Substitutions in a minibinder against an actinomycete glyoxalase

The target was a glyoxalase from actinomycetes, possibly a single domain of it. Its site consisted mostly of strands, with contributions from a loop and a helix.

Target sequence: MSNIVKVIARVTVPELATAVPFYQELGGAEDASTFQYAGVHLASVSPFLLLSGDKAAEFSDRRATLVVRSLNPVTTALHRAGGRILDGPAPGPNGHRMIARHPDGSVFEYIELPS

Starting binder, 76 residues: SITEEDLKEFEEKLKSMKTMEEYKEGIASFVKKVLASNSPEEAEKLIDKLIDFLAQHYSLFDVVELAEVIQEVENQ

In silico complex, binder last:
């Protein structure tokens, strides 16, 4: 059974109102939640996180959120291959959260499902 | 009135919560107190600082859901 169970893709779009219906249809999400933070407009349309606004590129440092069954295999793999934990693990609303840089320099957010 | 010290205390309480339900209930309660006890200008500053804290400590994917609660309380 694979450890990664969901990938939440980050997508920069010109305008949320135009994009949300397409990503809702594509992903099958029943609801979309929107939020504005620091000049970035965000829409959560599972499994997508949409970003727009003049500052969207500045908040796209992470390629995706990887929802996993366990952080243990992830931390083991990072250690072996020369990656690095940048933040966490720490508790959060939907499980433990961790930010990691992979050996190739790419940055990902991880969320461990609660037991 | 709710102060920045009260906000820091609440932020520490958030770190010990374990479920989305707890986060939502706690945030709703805190924001209601801020709006009831402070001028609109002070309330806005405190709520902005709370949102900054959330965005720094939690997934933006989760923060969007938590912010929805804040917006609901503000619109009441």
């Amino acid at each position: 059974m694979s450890n990664i169970v969901k990938v939440i893709a980050r997508v920069t779009v010109p305008e949320l109102a135009t994009a949300v219906p397409f990503y809702q249809e594509l992903g099958g999400a029943e609801d979309a939640s929107t939020f504005q933070y620091a000049g970035v407009h965000l829409a959560s349309v599972s499994p997508f996180l949409l970003l727009s606004g003049d500052k969207a590129a500045e908040f796209s440092d992470r390629r995706a959120t990887l929802v996993v069954r366990s952080l243990n295999p992830v931390t083991t793999a990072l250690h072996r291959a020369g990656g690095r934990i940048l933040d966490g693990p720490a508790p959060g609303p939907n499980g433990h959260r961790m930010i990691a840089r992979h050996p190739d320099g790419s940055v990902f957010e991880y969320i461990e499902l609660p037991s | 009135s709710i102060t920045e010290e009260d906000l820091k205390e609440f932020e520490e309480k958030l770190k010990s919560m374990k479920t989305m339900e707890e986060y939502k209930e706690g945030i709703a309660s805190f924001v209601k107190k801020v709006l009831a006890s402070n001028s609109p200008e002070e309330a806005e500053k405190l709520i902005d600082k709370l949102i900054d804290f959330l965005a720094q400590h939690y997934s933006l994917f989760d923060v969007v859901e938590l912010a929805e609660v804040i917006q609901e309380v503000e619109n009441q």

All structures and binding outcomes were predicted from models of the complex, not measured.

The starting binder served as the first lead. The first variant combined K18S, at a loop residue that grazed target G92 and P93, with S59Y, at a loop serine hydrogen-bonded to target E109. Predicted binding worsened. Y59 lay against target T65 and I111 but lacked the hydrogen bond, a possible cause.

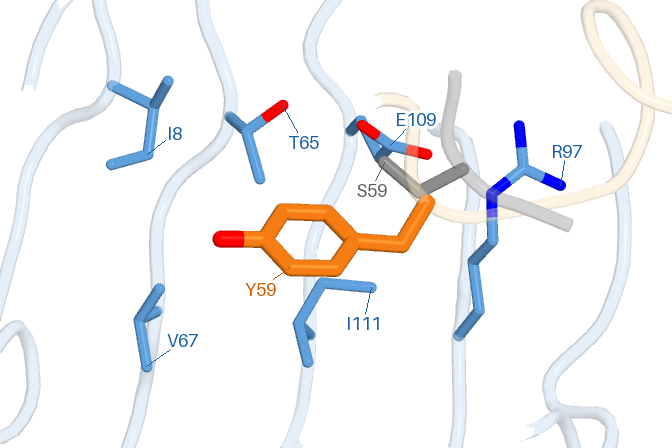
S59Y near target T65, E109 and I111, with the old side chain gray, the new one orange and target residues blue. Throughout, dashed lines are the polar contacts of just the one model drawn; a bond that most other predictions lack is treated as absent in the text.

Y23F altered a helix 2 tyrosine resting on target G92 and P93, and D52V a helix 3 aspartate hydrogen-bonded to target Y37. Modelled binding moved neither up nor down, so the lead stayed. F23 kept both contacts while V52 lost the bond, suggesting that neither the tyrosine hydroxyl nor that bond was essential.

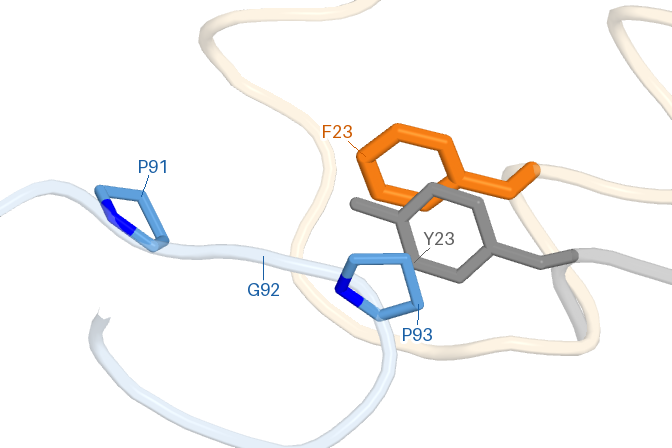
Y23F beside target P91, G92 and P93.

Y23G removed the same ring, while V64I enlarged a helix 4 valine touching target S33, T34, F35, L42 and S44. The pair was a probable impairment. I64 kept similar contacts, but G23 had no stable partner and binder M20 lost its backbone hydrogen bond to target P93. The ring may have steadied this edge of the interface.

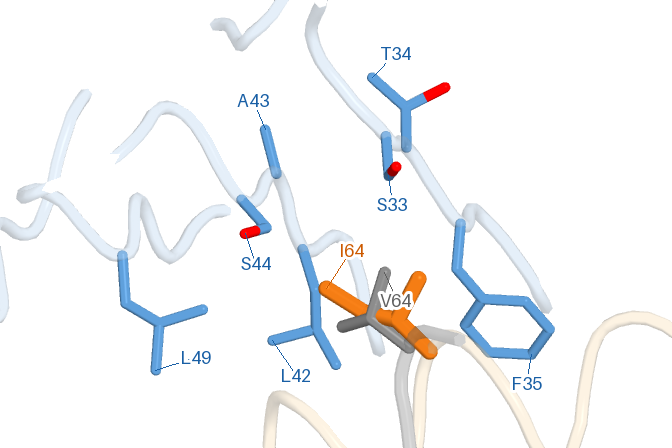
V64I among target S33, F35, L42 and S44.

Y23K put a charge in place of the ring on target G92 and P93, and S59L removed the hydroxyl bonded to target E109. Predicted binding was far weaker than in the current lead. The binder could not be placed reliably, so blaming either lost interaction is conjecture.

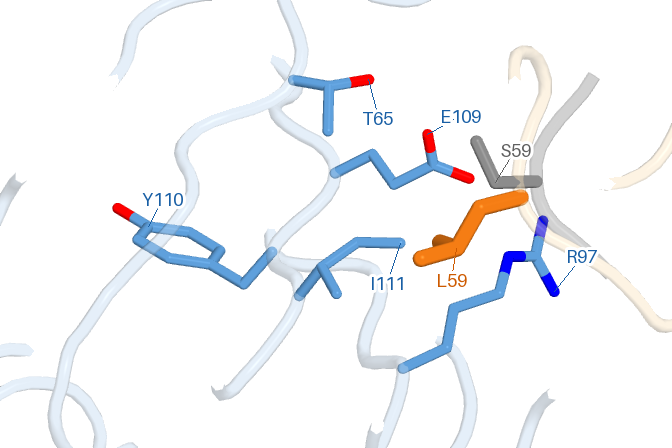
S59L overlaid on the earlier design's pose, near target R97, E109 and I111.

Y23D made the ring position acidic, and V64F introduced a bulky group where valine met target F35 and L42. Computed binding worsened sharply, and no dependable pose emerged. Loss of the ring, crowding at position 64, or both could have been responsible.

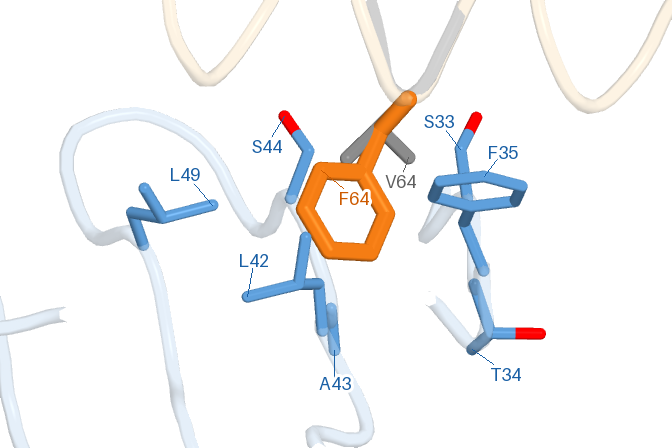
V64F overlaid on the earlier design's pose, near target F35, L42 and S44.

In helix 4, L60Y replaced a leucine touching target L42, and Q71M a glutamine that brushed target T34 and F35. Modelled binding moved downward. The pose was too uncertain to show why.

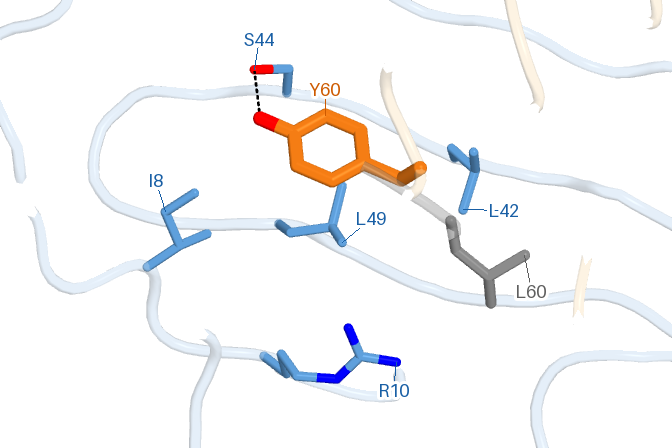
L60Y near target R10, L42 and L49.

S16A in helix 1 and S39N in a loop changed serines with no lasting target contact. The predicted result was about even. Neither new residue engaged the target either, and the lead was retained.

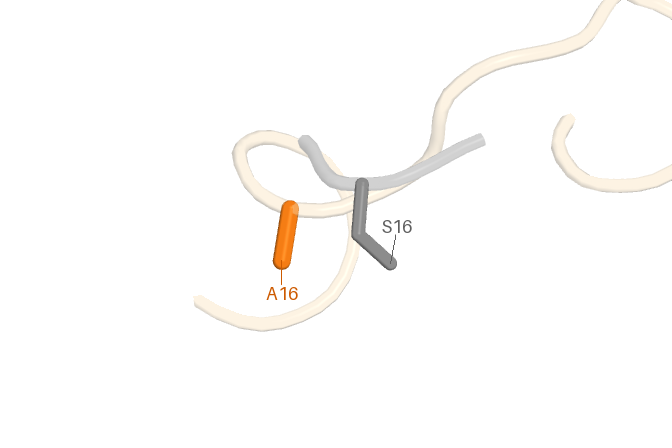
S16A, with no target residue close enough to draw.

A55F enlarged a helix 3 alanine touching target Y37, and F61E replaced a helix 4 phenylalanine touching target I8. Predicted binding was stronger, and this variant became the current lead. F55 reached target F35, Y37, L42 and F59. E61 kept the contact with target I8 and added a salt bridge to target R10 and a hydrogen bond to target T65, despite the like charge of target E109 nearby. Better hydrophobic filling, the new polar pairing, or both may have helped.

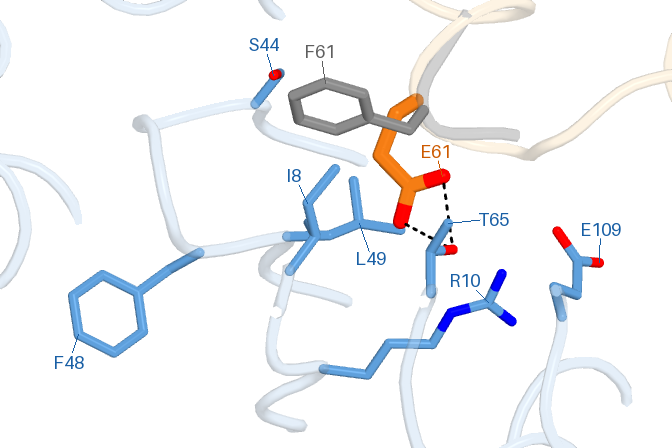
F61E among target I8, R10, T65 and E109.

Y23L replaced the ring on target G92 and P93, and E68P a helix 4 glutamate hydrogen-bonded to target S33. Expected binding worsened greatly. L23 touched only target P93, and binder M20 lost its backbone bond to that residue. P68 met target F35 without a hydrogen bond and, lacking an amide hydrogen, may also have disturbed its helix.

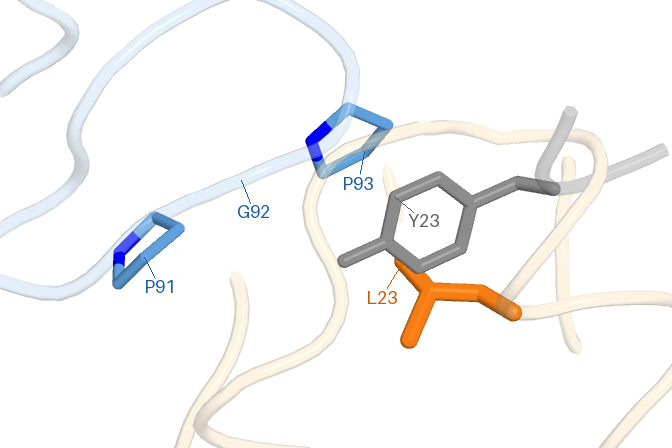
Y23L beside target P91, G92 and P93.

L60Q replaced a leucine now nestled against target R10, L42, L49 and F59, while E68D shortened the partner of target S33. Modelled binding fell steeply, with no trustworthy pose. A polar amide plausibly suited that largely hydrophobic patch poorly, although the shorter acid may have contributed.

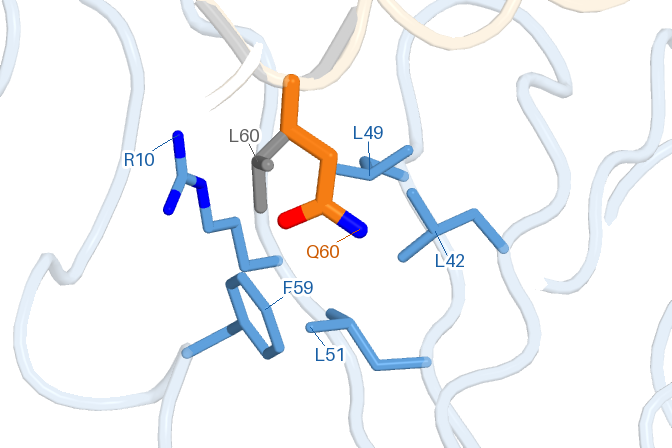
L60Q overlaid on the earlier design's pose, near target R10, L42, L49 and F59.

F55N removed the ring lying on target F35, Y37, L42 and F59, and Y58F took the hydroxyl from a loop tyrosine on target G92 and P93. The prediction was a severe impairment. No reliable pose was found, but losing the hydrophobic bulk of F55 seemed the likelier cause.

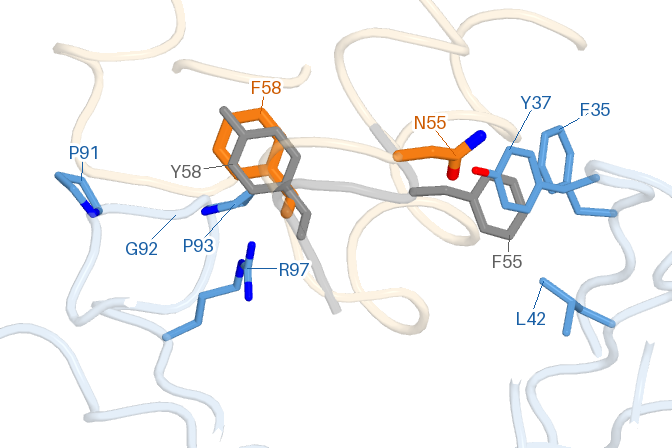
F55N and Y58F with target F35, Y37, L42, G92 and P93.

L60W enlarged the leucine on target R10, L42, L49 and F59, and E68Y replaced the glutamate bonded to target S33. Computed binding was stronger than in the current lead, and both substitutions were carried forward. W60 lay against target Y37, L42 and F59, and binder S59 regained a hydrogen bond to target E109 that the previous lead had lost. Y68 made no stable contact, which pointed to the tryptophan's aromatic packing without proving its role.

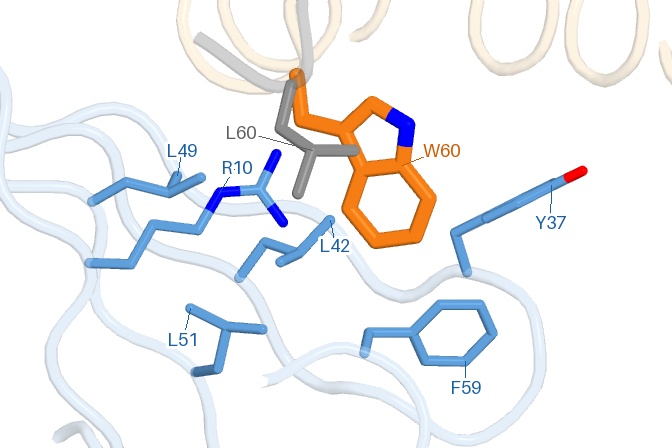
L60W among target Y37, L42 and F59.

W60L withdrew that indole from target Y37, L42 and F59, while Y68N replaced the unengaged tyrosine. Predicted binding worsened. L60 resumed its former contacts, N68 only skimmed target S33 and T34, and the bond from binder S59 to target E109 disappeared again. Leucine probably filled the aromatic patch less well.

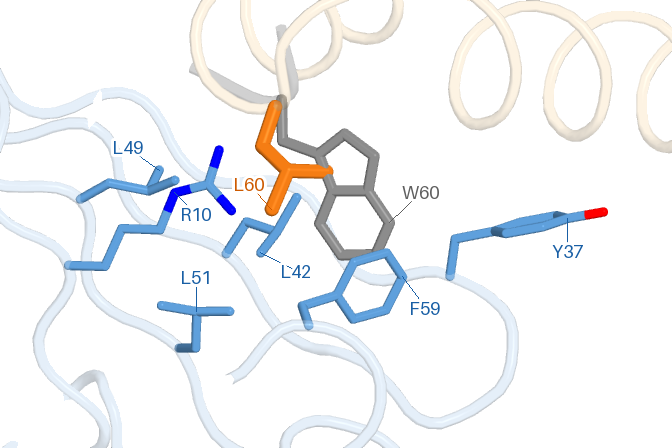
W60L near target R10, Y37, L42 and F59.

Y68N, again replacing the unengaged tyrosine, was next paired with Q71E, at a glutamine now resting on target F35. Modelled binding moved upward, making this variant the current lead. N68 grazed target S33 and T34, and E71 stayed on target F35. These small differences in contact did not explain the gain.

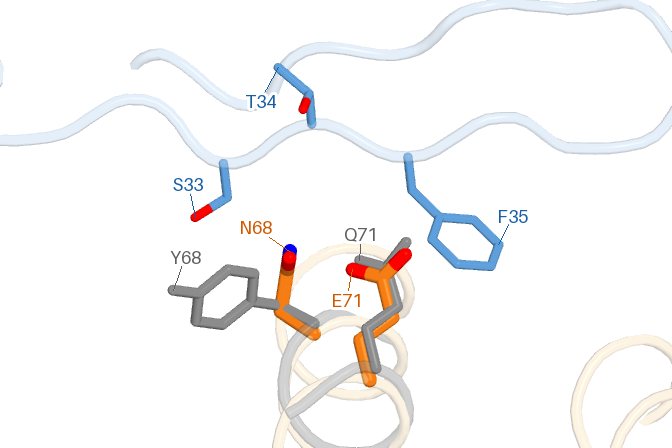
Q71E and Y68N beside target S33, T34 and F35.

M17F changed a loop methionine in faint contact with target P91 and G92, and D62G removed a helix 4 aspartate hydrogen-bonded to target N94. A large impairment was predicted. F17 remained peripheral, while G62 lost the bond and may have loosened the helix through its flexibility.

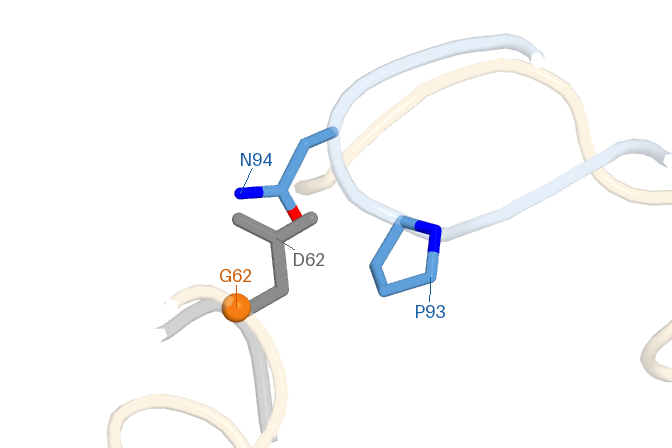
D62G beside target P93 and N94.

Y23M replaced the ring on target G92 and P93, and E71Q neutralized the glutamate on target F35. Expected binding was much weaker than in the current lead. Q71 kept its contact, but M23 reached only target P93, as leucine had. A flat ring apparently covered the glycine and proline better than an aliphatic chain, though the lost charge could also have mattered.

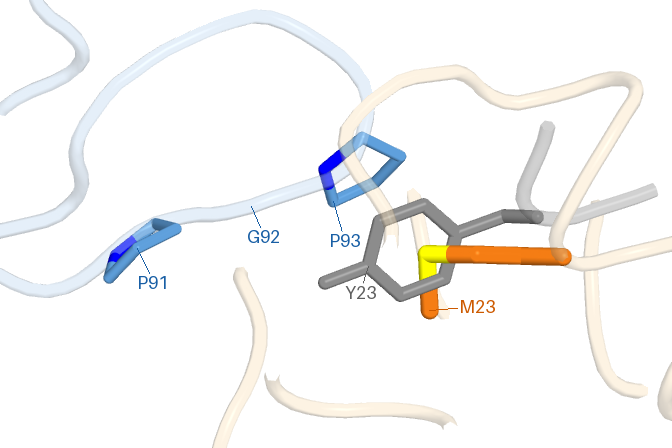
Y23M beside target P91, G92 and P93.

W60L shrank the residue on target Y37, L42 and F59, and D62S the partner of target N94. Predicted binding worsened markedly. S62 preserved the hydrogen bond, whereas L60 missed target Y37 and binder S59 lost its bond to target E109. The drop exceeded that of the earlier W60L variant, hinting that serine was an incomplete substitute for aspartate.

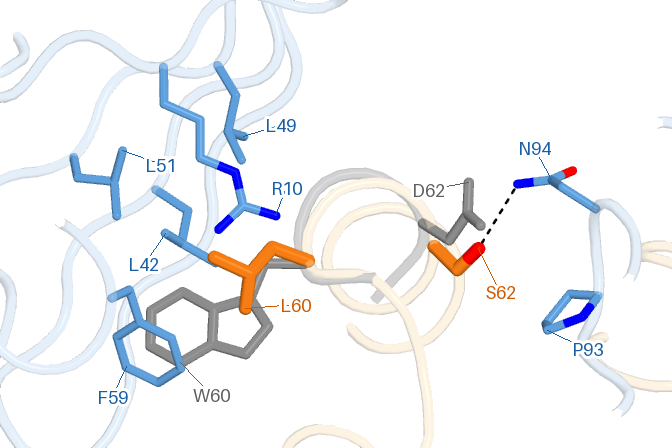
W60L and D62S with target L42, F59, P93 and N94.

K18Y replaced the lysine grazing target G92 and P93, and N68Y the asparagine grazing target S33 and T34. Modelled binding moved downward. Y18 settled on target P91 and Y68 had no stable partner, which left the cause unclear.

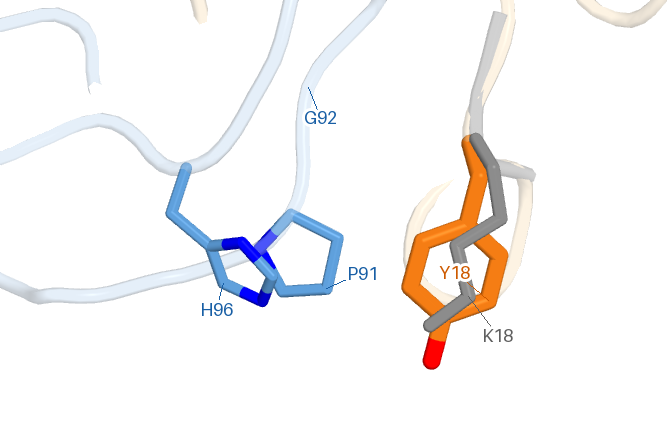
K18Y near target P91, G92 and H96.

The best design was the lead carrying A55F, L60W, F61E, E68N and Q71E, and its predicted binding was far better than that of the starting binder.

Final sequence: SITEEDLKEFEEKLKSMKTMEEYKEGIASFVKKVLASNSPEEAEKLIDKLIDFLFQHYSWEDVVELANVIEEVENQ

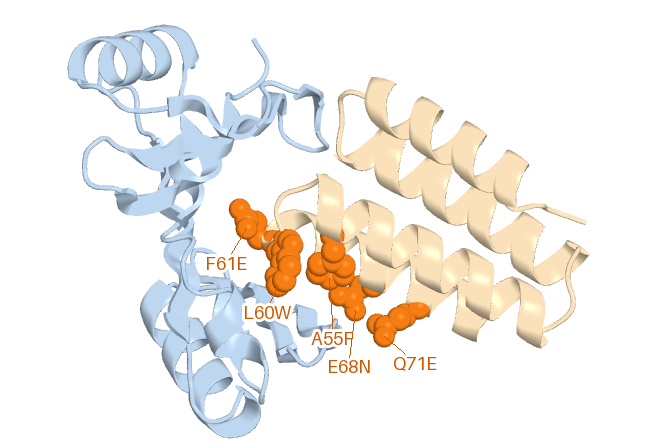
The final complex, with the target pale blue, the binder pale orange and the substituted side chains as orange spheres.

Against this target, the predictions favored large hydrophobic rings, phenylalanine at binder position 55 and tryptophan at 60, over target F35, Y37, L42 and F59, flanked by binder I51 and a compact V64. They also favored an aromatic ring at position 23 on target G92 and P93, alongside binder Y58 and the backbone bond of M20. The preferred polar residues were binder S59 for target R97 and E109, binder E61 for target T65, and binder D62 for target N94. Binder N68 and E71 were favored together, for unclear reasons.

Because substitutions came in pairs, the effect of each remained an inference. With that caution, the predictions argued against non-aromatic residues at binder position 23, asparagine at 55, bulky residues at 59, leucine, glutamine or tyrosine in place of tryptophan at 60, and glycine or proline within helix 4.